Minibinder mutants against growth inhibitor PemK

The target was growth inhibitor PemK from Streptomycetaceae.

Target sequence: MRPLRRGQVWTIPTVGRERTFMIVQNDSVAALHPGAALCALVDTIGDRRESLVTVRITSPVEGVVLAPDLYTSRHHRFEQGRYLGDVDPEEMERVDVALRAVLGL

Starting binder sequence: MDRWRDLEQAKSKEELINLVRDFLLTDEYKGMSKEEKENFLNIALDDLDDIYGDDELAKEVSKEAIKQAEEAQ

In silico complex, binder last:
Amino acid sequence: MRPLRRGQVWTIPTVGRERTFMIVQNDSVAALHPGAALCALVDTIGDRRESLVTVRITSPVEGVVLAPDLYTSRHHRFEQGRYLGDVDPEEMERVDVALRAVLGL
Amino acid sequence: MDRWRDLEQAKSKEELINLVRDFLLTDEYKGMSKEEKENFLNIALDDLDDIYGDDELAKEVSKEAIKQAEEAQ
């Protein structure tokens, strides 16, 4: 399986349908705590509206990263999923800002 | 109906059990093959673990939901 890195976007089977997640975990922390990755949900169906803590992305898919919707997903779920690509660096910078806002940092 | 969001918004273990049990009683689930049912249950376990960060909770909810669905039939 592809090594999991911050900024990667994946689909994963979930109840009801496939859902899209972006890995937001720090790569250095991943090396110390293997077996799972912290990710944020990406709304690709237009169900969610932009807010101060959400970020529209256009690559690798069009969607909205929902910074408050954070999950620690086991690596085996990514093995059942599909890698879509890496988010554009400029869009990732906006995700960083949104995550800091969510966490009060 | 977004079943994943329903699981996330549940306010108690009892509500989680009810949500999973109720799906197991639908024609959609009952019409699944044995392999499809097993796959659904594995995905549901993974979803609960992701949402709550608690593997034991996921197993307890799934086991009890299966038991209650069988009793209801």

All structures and binding changes described here were predicted by computation, and none was measured.

The first mutant introduced Arg5Glu/Asp54Ser into the starting binder, the initial reference. Predicted affinity showed a large improvement. Binder Arg5, in helix 1, had formed a salt bridge with target Asp69 but sat near the like-charged target Arg48. Glu5 made no steady contact, and neither did loop position 54 before or after. Binder Asp2 also gained a salt bridge to target Arg17. Relief of charge repulsion may have helped, though the mutations were not separated. This mutant became the reference.

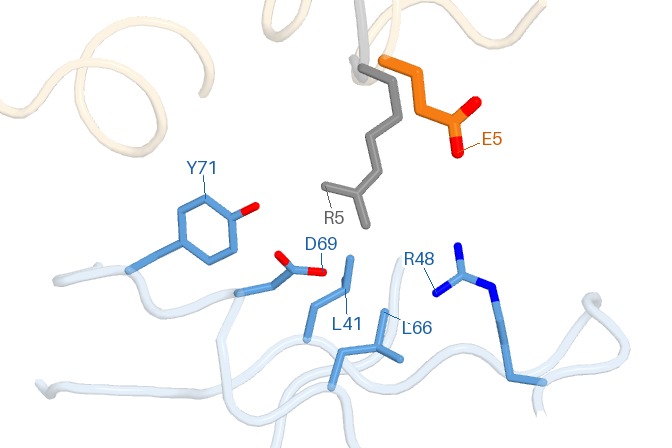
Arg5Glu, with the old side chain gray, the new one orange, and target residues including Arg48 and Asp69 blue. Throughout, dashed lines are the polar contacts of just the one model drawn; only those that persist from model to model count as bonds in the text.

Under Asp2Trp/Trp4Met/Ile43Trp/Asp47Met, modelled binding was far worse, and the binder could not be placed reliably. In the reference, loop residue Asp2 had paired with target Arg17 and Arg19, while Trp4 in helix 1 lay against target Thr14, Arg19, Phe21 and Tyr71. In binder helix 4, Ile43 and Asp47 had together covered target Pro13 to Val15. Two negative charges went and two hydrophobic side chains changed shape, so no single cause could be assigned.

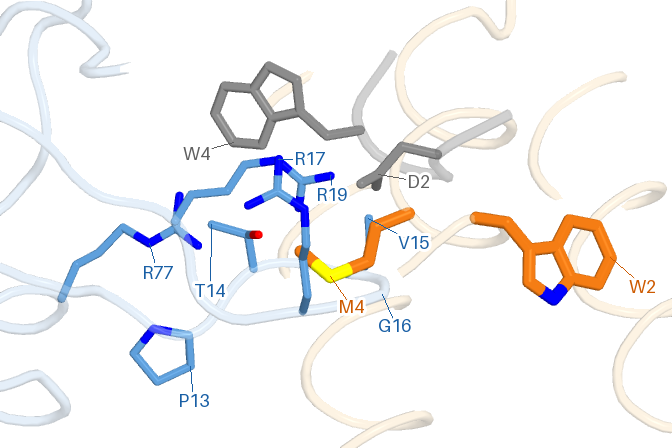
Trp4Met and Asp2Trp laid onto the reference pose, with target Thr14, Arg17 and Arg19.

For Asp46Trp, the computed binding verdict was strongly unfavorable. Binder Asp46, in helix 4, had made a hydrogen bond to target His76 and a salt bridge to target Arg77. Tryptophan lost both, although it kept the packing and the backbone hydrogen bond to Arg77 and reached target Gln80. Extra contact from a bulky ring apparently could not replace polar bonding here.

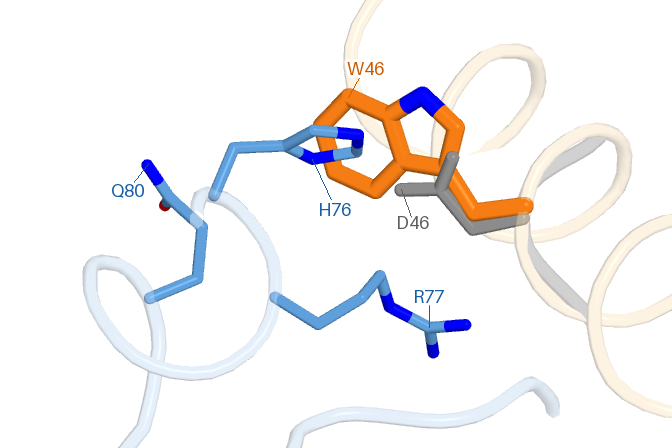
Asp46Trp beside target His76, Arg77 and Gln80.

With Ile43Val/Asp50Tyr, predicted affinity declined steeply from the reference, and no dependable pose emerged. Binder Asp50, in helix 4, had hydrogen-bonded to target Ser73 and paired with target Arg77. Tyrosine replaced that charge with a large ring, while valine shortened the side chain facing target Pro13 to Val15. Either could have contributed.

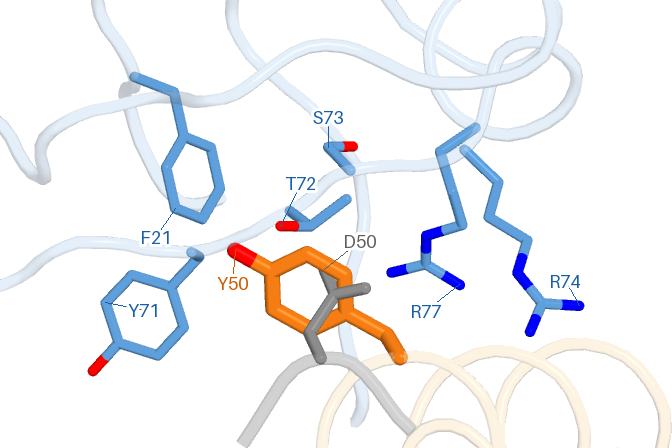
Asp50Tyr with target Tyr71, Ser73 and Arg77.

Under Ile43Phe/Asp46Ser, binding was expected to be much worse, with the binder's placement uncertain. Phenylalanine may have been too large for the space beside target Pro13 to Val15, and serine too short to maintain the bond to target His76. The two effects could not be distinguished.

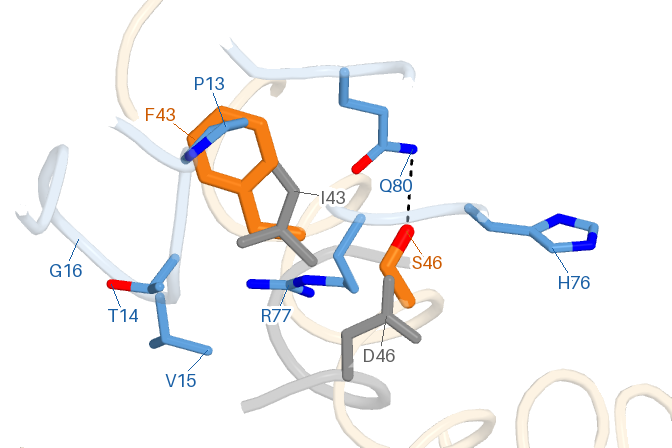
Ile43Phe and Asp46Ser with target Pro13 to Gly16, His76 and Arg77.

For Asp2Trp/Trp4Met/Asp46Tyr/Asp50Ser, the modelled verdict was very unfavorable, and no credible complex was obtained. The three binder aspartates had supplied salt bridges to target Arg17, Arg19 and Arg77. Removing them along with the ring of binder Trp4 probably eroded both charge pairing and packing.

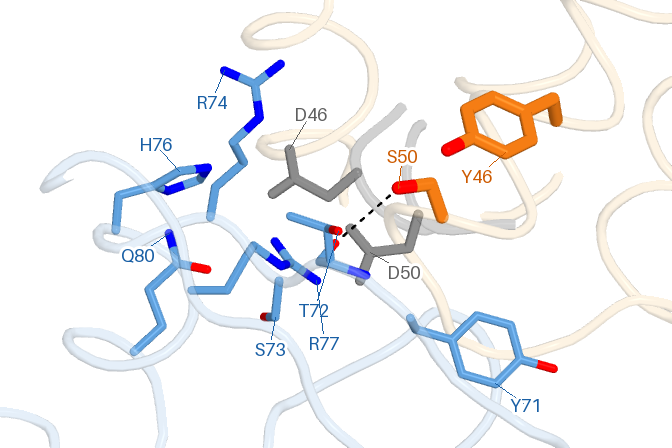
Asp50Ser and Asp46Tyr with target Ser73, His76 and Arg77.

Predicted affinity for Asp2Gln fell far below the reference, and the pose became unreliable. Binder Asp2 had engaged both target Arg17 and Arg19 from its loop. Glutamine can form hydrogen bonds but is neutral, so this single mutation suggested that negative charge near those arginines mattered.

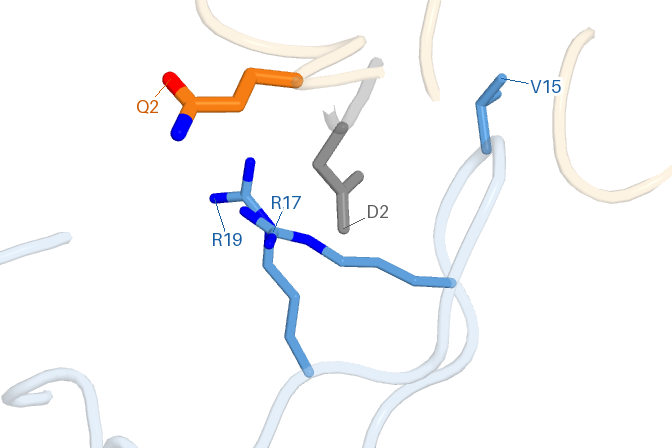
Asp2Gln with target Val15, Arg17 and Arg19.

Under Arg3Lys/Leu7Ile, computed binding was far worse, with no well-defined arrangement of the two chains. In binder helix 1, Arg3 had rested on target Val15 and Leu7 had only grazed it. Both mutations were conservative, and those modest contacts did not explain so large a loss.

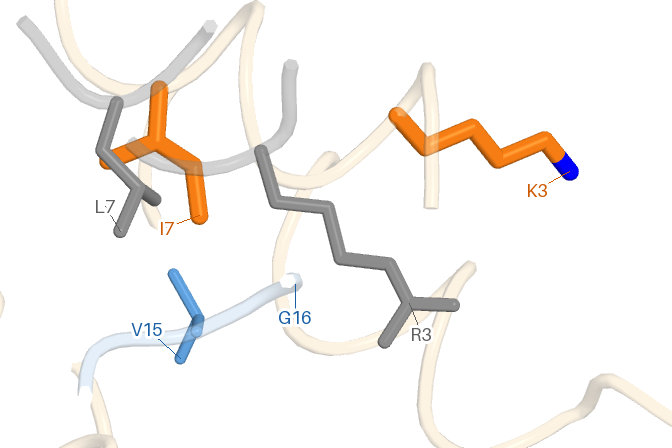
Arg3Lys and Leu7Ile overlaid on the reference pose, near target Val15 and Gly16.

For Asp46Arg/Asp49Thr, the predicted verdict was sharply unfavorable, and the binder's position was unresolved. These helix 4 aspartates had formed salt bridges with target Arg77 and Arg74, respectively. Losing both acids and adding a positive charge plausibly set the helix at odds with this basic patch.

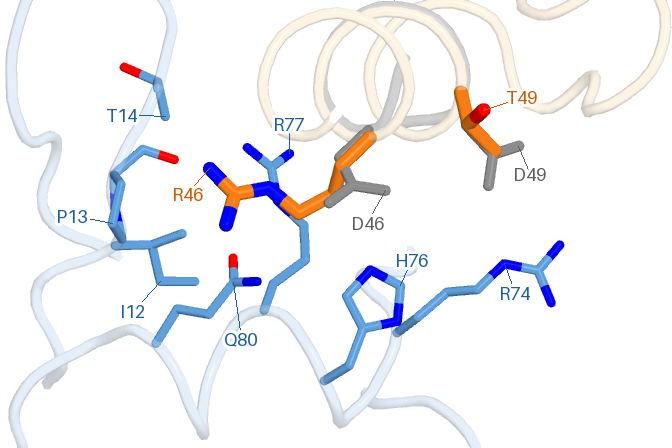
Asp46Arg and Asp49Thr laid onto the reference pose, with target Arg74, His76 and Arg77.

With Ala44Ser/Asp47His, modelled affinity showed a large decline, and no trustworthy pose remained. In binder helix 4, Ala44 had brushed target Val15. Binder Asp47 had lain against target Thr14 and Val15, hydrogen-bonded to the Val15 backbone and paired with target Arg77. A larger, mostly neutral histidine seemed unlikely to fill all those roles, and serine added polarity beside a hydrophobic residue. The first mutant was still the reference.

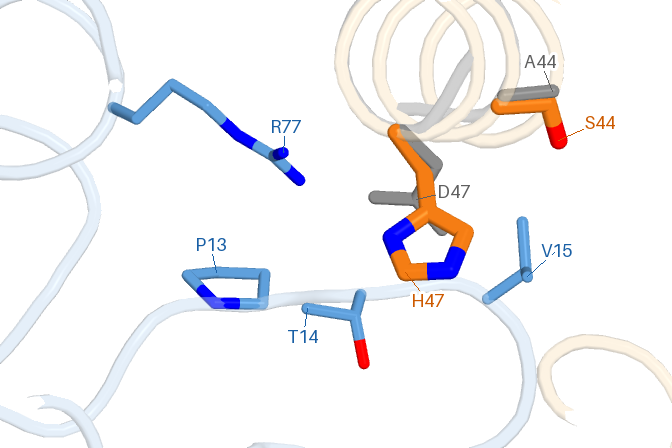
Asp47His and Ala44Ser overlaid on the reference pose, with target Thr14, Val15 and Arg77.

Under Arg3Glu/Gly31Asn/Ala44Phe/Asp55Phe, predicted binding was better. Binder Glu3 kept the contact with target Val15 and added a salt bridge to target Arg19, while binder Phe44 packed against Val15, which alanine had scarcely reached. Position 31 in helix 3 had no steady contact, and position 55 in helix 5 only skimmed target Arg74 in either form. Binder Glu8 also gained packing against target Tyr71. Better charge matching and fuller coverage of Val15 were plausible reasons, though neither was isolated. All four mutations were carried into the new reference.

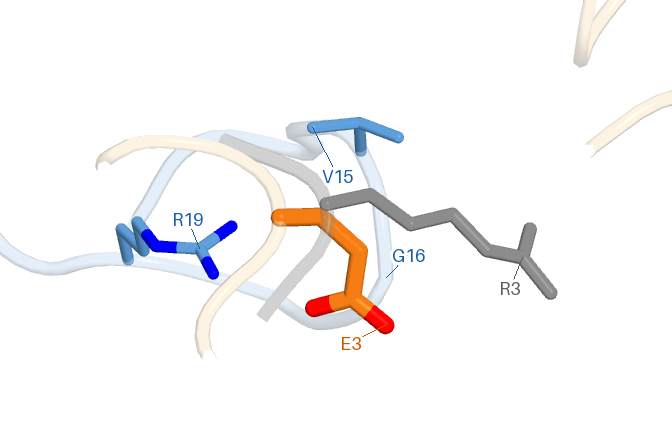
Arg3Glu with target Val15, Gly16 and Arg19.

For Ile43Val/Asp50Ala, the computed verdict was strongly unfavorable. Binder position 43 shifted from target Pro13 and Thr14 to Thr14 and Val15. Ala50 gave up the hydrogen bond to target Ser73 and the salt bridge to target Arg77, leaving only faint contacts. Binder Ile51 gained contact with target Tyr71, but binder Trp4 lost its hydrogen bond to that residue and binder Glu3 its bridge to target Arg19. The polar losses probably outweighed the new packing.

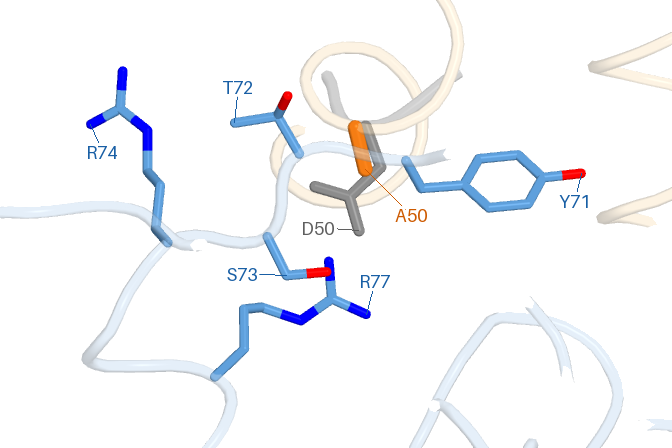
Asp50Ala with target Tyr71 to Arg74 and Arg77.

Predicted affinity for Trp4Val/Phe44Tyr dropped far below the reference, without a reliable placement. Valine was presumably too small to reproduce the broad contact of binder Trp4 with target Thr14, Arg19, Phe21 and Tyr71, and its side chain cannot form hydrogen bonds. The hydroxyl added at binder position 44, which had faced target Val15, may also have carried a cost.

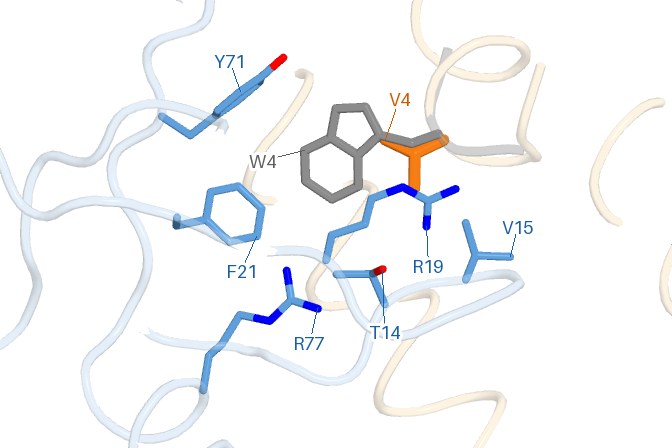
Trp4Val laid onto the reference pose, among target Thr14, Arg19, Phe21 and Tyr71.

Under Asp2Glu/Leu7Phe/Phe44Leu/Asp46Gln, modelled binding was essentially unaffected. Binder Glu2 kept the negative charge but lost the bridges to target Arg17 and Arg19. Binder Phe7 made fuller contact with target Val15, and Leu44 stayed against it. Binder Gln46 preserved the hydrogen bonds to target His76 and Arg77 and added one to target Gln80, while binder Asp50 lost its packing against Arg77. Gains and losses may have cancelled, and the reference was retained.

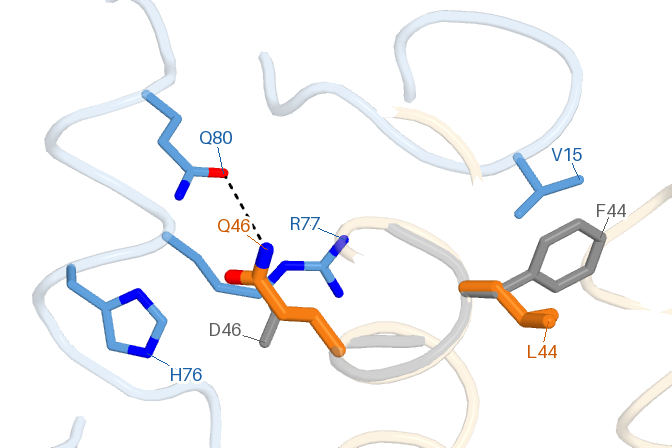
Asp46Gln and Phe44Leu with target Val15, His76, Arg77 and Gln80.

For Ile43Glu/Asp50Glu, the predicted verdict was very unfavorable, and the complex was poorly defined. Glu43 put a charge where the binder had packed against target Pro13 and Thr14. Glu50 remained acidic, but its extra length may have spoiled the geometry with target Ser73 and Arg77. Neither mutation was tried alone.

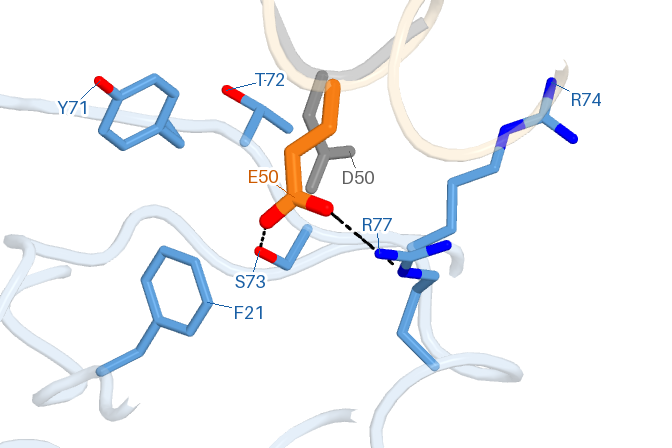
Asp50Glu with target Tyr71, Ser73 and Arg77.

With Phe44Leu alone, predicted affinity improved over the reference. Both side chains packed against target Val15, and binder Glu8 lost its packing against target Tyr71, so the contacts did not account for the gain. The smaller aliphatic leucine may simply have fitted more comfortably. The mutation was kept.

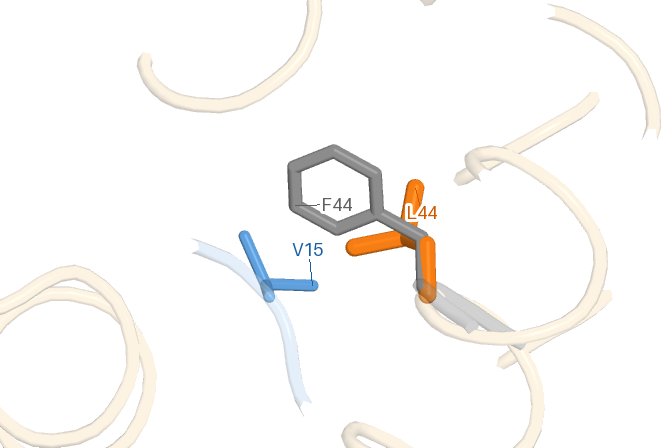
Phe44Leu beside target Val15.

This mutant was the best overall. It carried Arg3Glu/Arg5Glu/Gly31Asn/Ala44Leu/Asp54Ser/Asp55Phe, had a confidently modelled interface, and was predicted to bind far better than the starting binder.

Final binder sequence: MDEWEDLEQAKSKEELINLVRDFLLTDEYKNMSKEEKENFLNILLDDLDDIYGSFELAKEVSKEAIKQAEEAQ

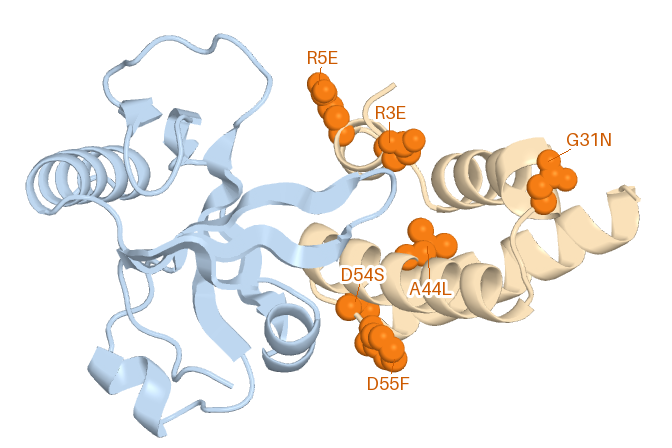
The whole final complex, with the target pale blue, the binder pale orange, and side chains that differ from the start as orange spheres.

Against PemK, the predictions favored an acidic binder face around a compact hydrophobic patch. Near the binder's N terminus, they favored an acid at position 2 for target Arg17 and Arg19, and tryptophan at 4 against target Thr14, Arg19, Phe21 and Tyr71. Glutamate replaced arginine at binder positions 3 and 5 in improved mutants, although always alongside other mutations. In helix 4, the preferred packing came from Phe40, Ile43 and Leu44 over target Pro13 to Val15, with leucine outperforming phenylalanine at 44. Binder Asp46, Asp47 and Asp50 surrounded target Arg77 and hydrogen-bonded to target His76, the Val15 backbone and Ser73, respectively, while binder Asp49 paired with target Arg74. Glutamine at 46 was tolerated in one combination, suggesting that hydrogen bonding there could suffice without the charge.

The clearest things to avoid, by these predictions, were neutralizing binder position 2 and placing a bulky ring at 46. Combined mutants also argued against shrinking Trp4, replacing Ile43, Asp47 or Asp50, and directing positive charge at the target's arginines.